Scientist: The target is adenylate kinase from Candidatus Pelagibacterales: MNLVLFGPPGAGKGTQSDNITKDYNLFKVSTGDLLRDEIKKKTNLGNKIKILIDSGKFVSDEIINDLIKKIISNPKNHDRMIFDGYPRNLNQAKTFDILLNSYNLKIDSVLNLEVDKDILIKRITGRSVCSKCKKIFNDFFNPPNNNHSCLPRFLVRRPDDKAHILENRLKTYFDDTFPVLNYYKKKNILHNISASSDIGSIYKEIKDLLVSLNH

The starting minibinder is: SRAALERERDALRRRLSRIQLYLEVKFGNRVEPDDAPPEVAADPLFQAAQALYVRLADRLREVRRELAAQ

The predicted pose of the binder on its target:
Amino acid sequence: MNLVLFGPPGAGKGTQSDNITKDYNLFKVSTGDLLRDEIKKKTNLGNKIKILIDSGKFVSDEIINDLIKKIISNPKNHDRMIFDGYPRNLNQAKTFDILLNSYNLKIDSVLNLEVDKDILIKRITGRSVCSKCKKIFNDFFNPPNNNHSCLPRFLVRRPDDKAHILENRLKTYFDDTFPVLNYYKKKNILHNISASSDIGSIYKEIKDLLVSLNH
Amino acid sequence: SRAALERERDALRRRLSRIQLYLEVKFGNRVEPDDAPPEVAADPLFQAAQALYVRLADRLREVRRELAAQ
């Protein structure tokens, strides 16, 4: 079973990918983890990546594609992978299919965590943390006066100047992801999952879907 | 031209994606340009990457507006 998981910032994608990985004994493919693991192995490529990162330089698409190819080419990973954070755009999705096909592999299902954009904005912009007790609150979903008595001046919010960074991240995510989702929809492997509820309820829906697909 | 704007849009998208990946590798999987623990937010390398991200994101918004006006 080879899966791809999509979800915008604030959708809980990382937690859901971990849940699926554990219960279905999959190899989780996350580009950040692959890069760090390659560094830890001290391979020639890992040493090159470490130099780039330590000097504040960015990792090229060629390096990322080489790491993805190494994972896919290993027979012990065949039909036992979940991809989290890759592919991120249509060109990567097409390159990914070509690469998988060269090993007689395919993506079996693409899981898309859907959250209303207004809910995502409220989840992120309403967040505050008490500097005294370290409790996390949300103006829309879990206000500070729910069983909390620290003075309001101790509540720390994200600075207003970070809001436009978030807006650009969300827009970039949706603009890059929409063509990829449409590509997978045309292949009849895209499954949308409502991710507006709690982590446990979302995961139950994921499991029910995978059972219905004979996984 | 429209073709030049489309090439710039695509290049900006790639650079923004590379910055996000840099932050994930350097500082952790949950680190974002707009969301980082205080100790990470104070790191000069994080601040430099964040400043670059903001400049490129602002240019991408401008390029998208120009493309939409055509």
């Amino acid at each position: 079973m080879n899966l791809v998981l999509f979800g915008p910032p604030g959708a809980g994608k990382g937690t859901q990918s971990d849940n699926i990985t554990k219960d279905y004994n999959l190899f989780k493919v996350s580009t950040g983890d692959l890069l760090r693991d390659e560094i830890k192995k001290k391979t020639n490529l890992g040493n090159k990546i470490k130099i780039l990162i330590d000097s504040g330089k960015f990792v090229s698409d060629e390096i990322i594609n080489d790491l993805i190819k190494k994972i896919i080419s290993n027979p012990k990973n065949h039909d036992r992978m979940i991809f989290d954070g890759y592919p991120r755009n249509l060109n990567q999705a097409k390159t990914f299919d070509i690469l998988l096909n060269s090993y007689n592999l395919k993506i079996d299902s693409v899981l898309n965590l859907e959250v209303d954009k207004d809910i995502l904005i409220k989840r992120i912009t309403g967040r505050s943390v008490c500097s005294k007790c370290k409790k996390i609150f949300n103006d829309f979903f879990n206000p500070p006066n729910n069983n909390h008595s620290c003075l309001p001046r101790f509540l720390v919010r994200r600075p207003d100047d970070k809001a436009h960074i978030l807006e650009n991240r969300l827009k970039t995510y949706f603009d890059d992801t929409f063509p990829v989702l449409n590509y997978y929809k045309k292949k009849n492997i895209l499954h949308n999952i409502s991710a507006s509820s709690d982590i446990g309820s979302i995961y139950k829906e994921i499991k029910d879907l995978l059972v219905s697909l004979n996984h | 031209s429209r073709a030049a704007l489309e090439r710039e849009r695509d290049a900006l998208r790639r650079r923004l994606s590379r910055i996000q990946l840099y932050l994930e590798v350097k500082f952790g999987n949950r680190v974002e340009p707009d969301d980082a623990p205080p100790e990470v937010a104070a790191d000069p390398l994080f601040q430099a990457a964040q400043a670059l991200y903001v400049r490129l994101a602002d240019r991408l918004r401008e390029v998208r507006r120009e493309l939409a006006a055509q």

All structures and binding effects here are predicted, not measured.

Can you tell me whether E24K, L52F and A57K damage the interface? On binder helix 1, E24 forms a salt bridge with target R88. On helix 3, L52 and A57 rest against target F58 and N168.

Colleague: Yes, binding likely suffers greatly, so the start remains the baseline. This design cannot be reliably placed on the target. Lysine may be repelled by R88, but either of the other, bulkier replacements could contribute.

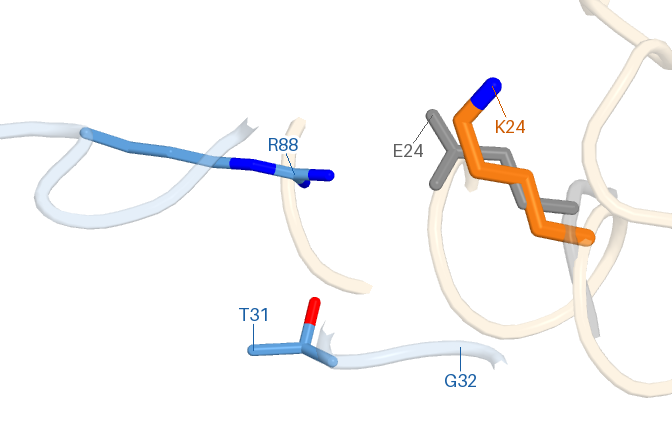
Binder edit E24K beside target T31, G32 and R88, with the old side chain gray, the new one orange and target residues blue. Only one of the repeated predictions is pictured each time, with dashes for its possible hydrogen bonds; only those that persist from model to model count as bonds in the text.

Scientist: Any binding benefit from R61L? That helix 3 arginine lies against target N168.

Colleague: No predicted benefit or harm, and the baseline stays. Leucine only grazes N168, suggesting that the arginine's contact is worth little.

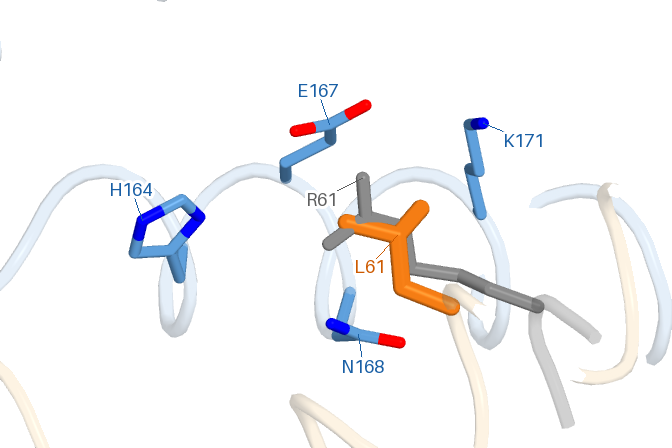
Binder edit R61L near target H164, N168 and K171.

Scientist: Evaluate the effect of E24H and A57S on affinity. Besides pairing with target R88, E24 has a backbone hydrogen bond to target R36, while A57 touches target N168.

Colleague: Predicted affinity increases, making this the baseline. Histidine keeps the backbone bond but loses the salt bridge. Serine adds a hydrogen bond to N168 with little extra bulk, which may explain the gain, though neither edit appears alone.

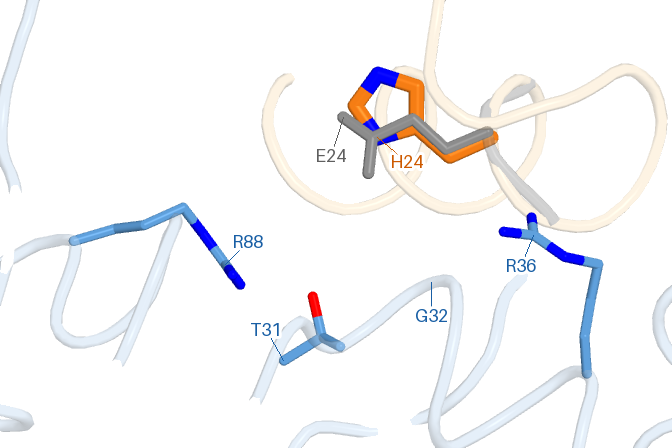
Binder edit E24H near target G32, R36 and R88.

Scientist: How would you characterise the impact of Q20E, L52S and R61Q on the bound state? Q20, on helix 1, brushes target R169, L52 meets target F58, and R61 now only skims target H164 and N168.

Colleague: The modelled bound state is stabilised, and all three edits join the baseline. Q61 settles against target N168 and K171, E20 still brushes R169, and S52 has no lasting contact. Removing a positive charge beside K171 plausibly helps, but this design cannot apportion the credit.

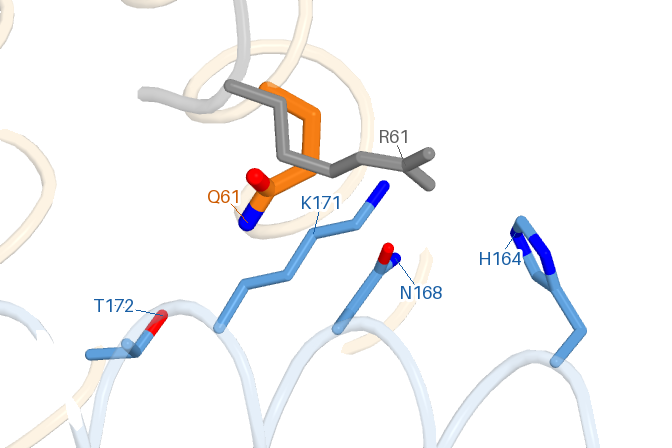
Binder edit R61Q near target N168, K171 and T172.

Scientist: Could you check whether R18H and V25A give the target a stronger partner than the baseline? On helix 1, R18 contacts target G56, K57 and F58, and V25 sits against target L35 and I53.

Colleague: No, a predicted equivalent, so neither is kept. H18 retains F58 and hydrogen-bonds to target D61, while A25 still reaches L35 and I53. The smaller side chains seem to preserve enough of the hydrophobic contact.

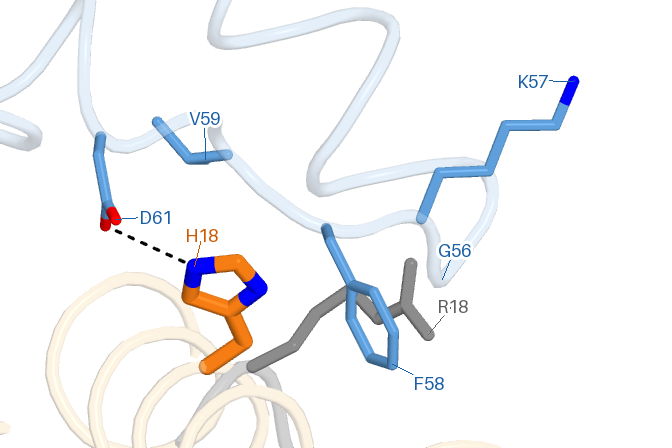
Binder edit R18H near target G56, K57, F58 and D61.

Scientist: Does R13S damage the interface? That helix 1 arginine makes a salt bridge with target D176.

Colleague: No, it likely benefits binding, and it enters the baseline. Serine hydrogen-bonds to D176. Further along the helix, binder Y22 regains target G56 and F58 and bonds to the backbone of target I53. Perhaps the shorter side chain lets the helix seat better.

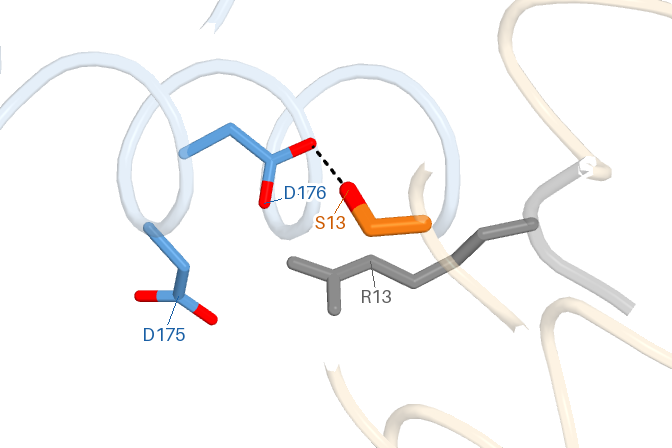
Binder edit R13S near target D175 and D176.

Scientist: Any binding benefit from I19N and H24F, both on helix 1? I19 leans on target F58, and H24 has the backbone bond to target R36.

Colleague: None. The pair is a large predicted liability and is dropped. Both contacts persist, and F24 adds packing against target G32 and R36, but binder N29 loses its hydrogen bonds to target D33 and R36. The cost could lie there, or in setting a polar amide against F58's ring.

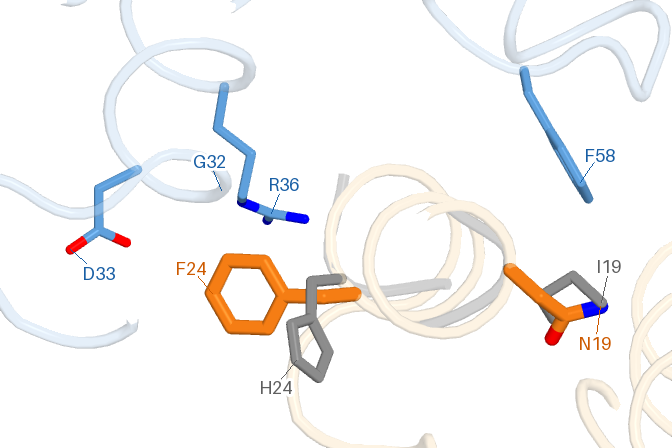
Binder edits H24F and I19N near target G32, D33, R36 and F58.

Scientist: Evaluate I19V, L21K and Y53Q for affinity. I19 touches target F58, nearby L21 nestles among target T31, L35 and I64, and Y53, on helix 3, lies against target I165 and R169.

Colleague: Predicted affinity decreases sharply, so the baseline stands. No dependable bound arrangement emerges. Burying lysine's charge in a largely hydrophobic patch is a likely cause, although losing the tyrosine ring or trimming I19 may also matter.

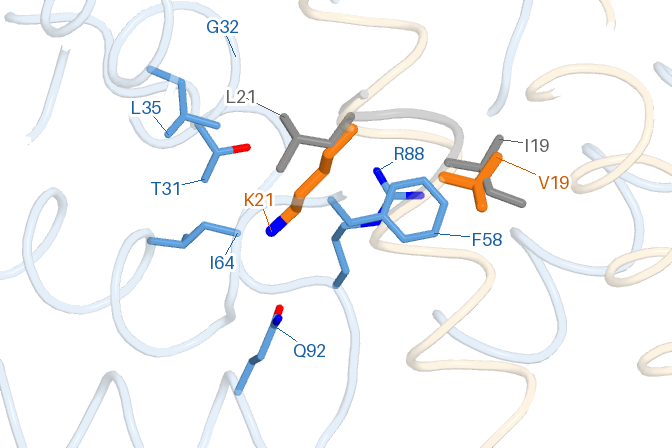
Binder edits L21K and I19V, laid onto the baseline's pose, near target T31, L35, F58 and I64.

Scientist: What do V54S and D58L do to the bound state? On helix 3, V54 touches target I165, and D58 hydrogen-bonds to target H164 and N168.

Colleague: It is strongly destabilised in the prediction, and both edits are discarded. S54 keeps I165 and bonds to H164, while L58 merely rests against H164. Leucine cannot replace aspartate's hydrogen bonds, and serine is a poorer hydrophobic partner for I165, so either could be responsible.

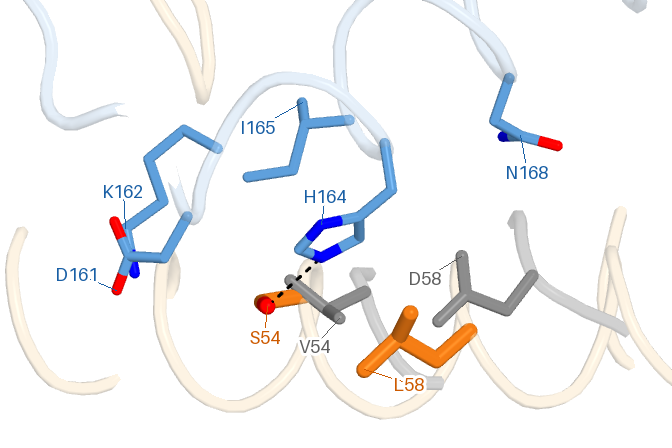
Binder edits V54S and D58L near target H164, I165 and N168.

Scientist: Does V40I give the target a stronger partner? V40 is on helix 2, without any persistent target contact.

Colleague: No, an equivalent one is predicted, and the baseline keeps valine. Isoleucine makes no lasting contact either, which probably explains the indifference.

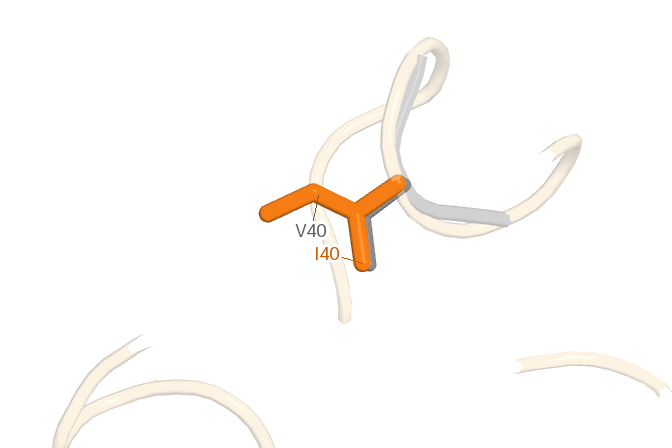
Binder edit V40I, with no target residue close enough to draw.

Scientist: Can you tell me whether N29R, P33A and D58H damage the interface? In the binder's loop, N29 bonds to target D33 and R36, and P33 touches target R169. D58 bonds to target H164 and N168.

Colleague: Yes, binding likely suffers badly, and none is kept. All three new residues lose steady contact with the target. The short polar side chains may fit their partners in ways larger ones cannot, and proline may brace the loop, but the effects are entangled.

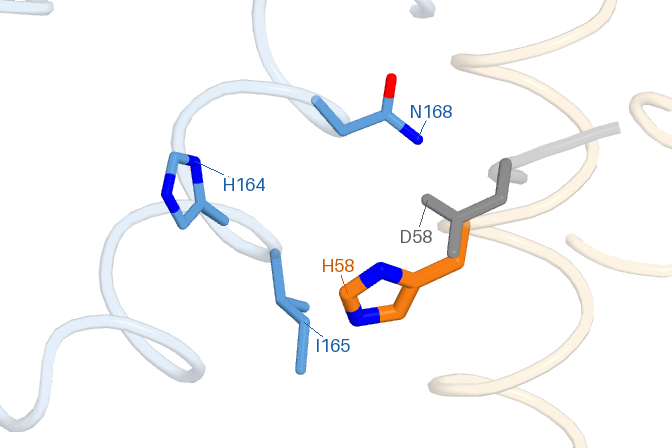
Binder edit D58H near target H164, I165 and N168.

Scientist: Any benefit from Y22W, G28P and R64M? Y22 covers target I53, G56 and F58, loop residue G28 grazes target R36, and R64, on helix 3, pairs with target D175 and D176.

Colleague: None. They are a major predicted liability, leaving the baseline unchanged. W22 preserves tyrosine's contacts, and P28 still grazes R36. M64 touches D175 but loses both salt bridges, and binder N29 loses its hydrogen bonds. I suspect the missing charge, or proline distorting the loop, without clearing tryptophan.

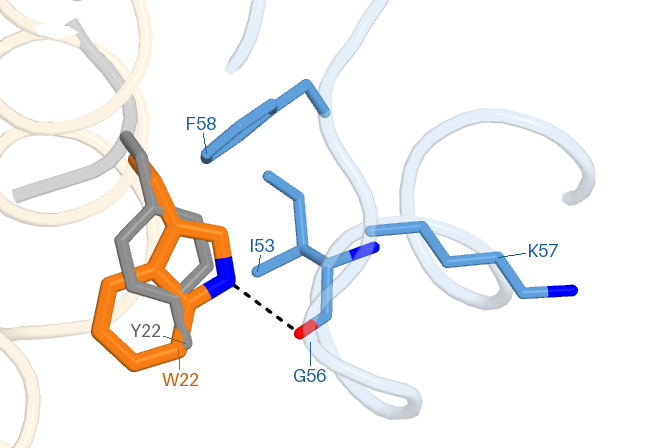
Binder edit Y22W near target I53, G56, K57 and F58.

Scientist: Evaluate the effect of D34G on affinity. This loop aspartate sits against target K162, I165 and L166 and forms a salt bridge with target R169.

Colleague: Computed affinity decreases, so aspartate stays. Glycine only skims K162 and I165. Removing the side chain probably costs both packing and attraction to this positively charged stretch, and may loosen the loop.

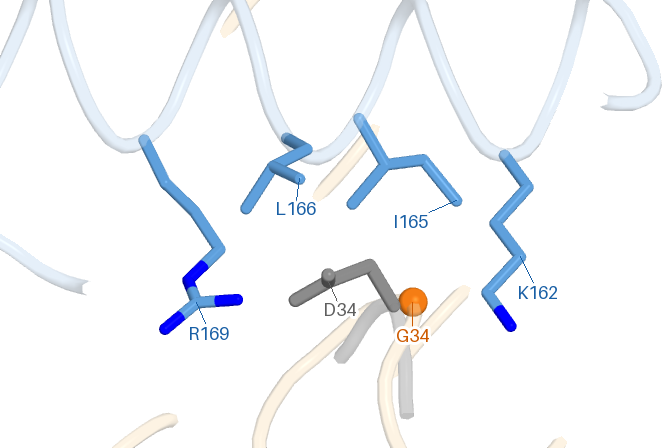
Binder edit D34G near target K162, I165, L166 and R169.

Scientist: How would you characterise the bound state with R18E, Y22F and D58E? R18 now touches target F58 and pairs with target D61, Y22 bonds to target I53's backbone, and D58 bonds to target H164 and N168.

Colleague: It is predicted to be destabilised, and the baseline holds. E18 and F22 keep their packing but lose the salt bridge and hydrogen bond respectively, while E58 scarcely reaches N168. Each edit removes a polar interaction, so charge, the hydroxyl and side-chain length could all count.

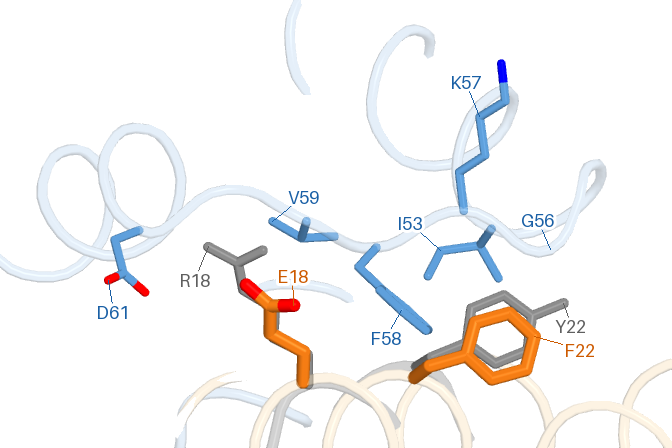
Binder edits Y22F and R18E near target I53, G56, F58 and D61.

Scientist: Could you check whether Q61R makes a stronger partner? Q61 currently touches target K171 and hydrogen-bonds to target T172.

Colleague: No, a weaker one is expected, so glutamine remains. Arginine bonds to target N168 instead of T172 and brings its positive charge close to K171. Since leucine earlier fares no better than arginine, removing charge may not be enough, and glutamine's hydrogen bond probably matters too.

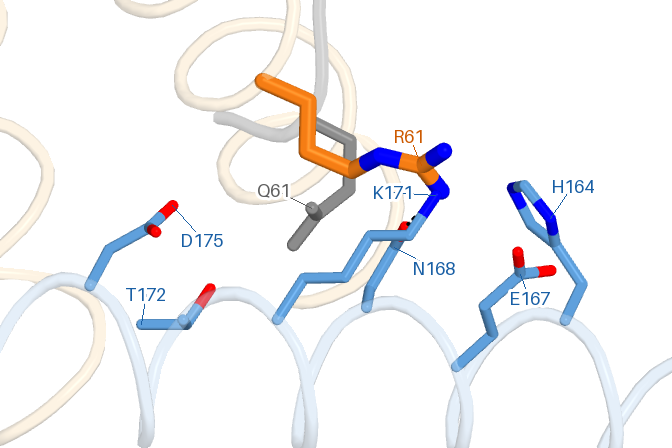
Binder edit Q61R near target N168, K171 and T172.

Scientist: Do Y53E and R64K damage the interface? Y53 rests on target I165 and R169, and R64 bridges target D175 and D176.

Colleague: Yes, binding likely suffers severely, and neither is kept. E53 pairs with R169 but loses I165, and K64 pairs only with D175. The binder shifts, parting I19 from target F58 and L21 from target T31. The new salt bridge apparently cannot make up for losing both the ring and arginine's broader reach.

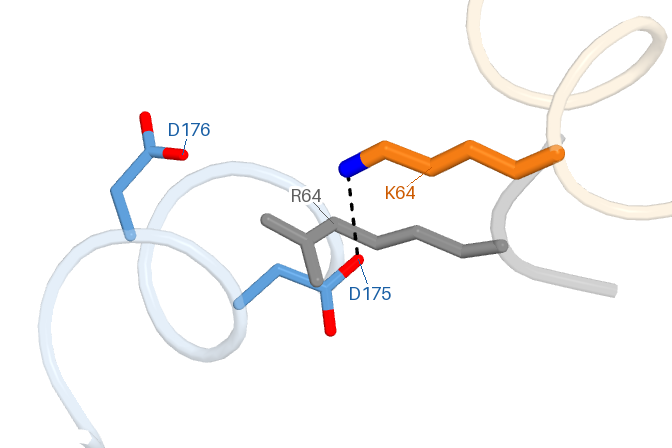
Binder edit R64K near target D175 and D176.

Scientist: Which design is best overall?

Colleague: The baseline carrying R13S, Q20E, E24H, L52S, A57S and R61Q, which is predicted to bind far better than the start: SRAALERERDALSRRLSRIELYLHVKFGNRVEPDDAPPEVAADPLFQAAQASYVRLSDRLQEVRRELAAQ

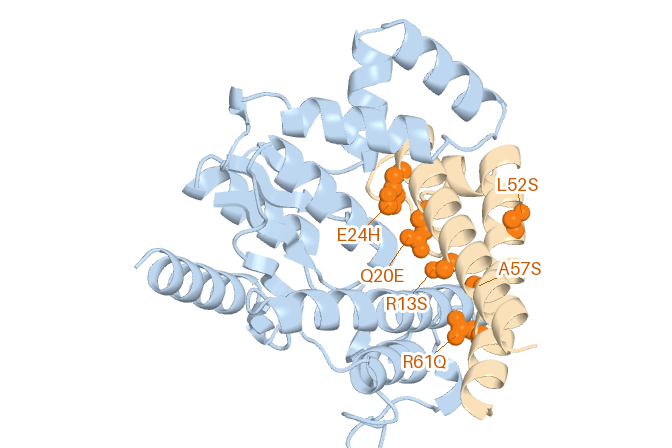
The whole final complex, with the target pale blue, the binder pale orange and side chains that differ from the start as orange spheres.

Scientist: What does this target want from a binder?

Colleague: On helix 1, the predictions favor hydrophobic side chains at 19, 21 and 25 against target F58, L35, I64 and I53, with Y22 supplying both a ring and a hydrogen bond. Polar residues surround them: in the final model, binder S13 meets target D176, R18 meets target D61, and E20 meets target R88.

In the binder's loop, they favor N29 bonding to target D33 and R36, and acidic D34 beside target R169. On helix 3, they favor Y53 and V54 covering target I165, short polar residues at 57 and 58 facing target H164 and N168, neutral Q61 bonding to target T172, and R64 spanning target D175 and D176.

They argue against glycine at 34 and arginine at 61, each tested alone. With less certainty, because the edits come in groups, they also disfavor charge at 21, polar replacements at 19, 53 or 54, larger residues at 58, replacing R64, and edits that break N29's hydrogen bonds.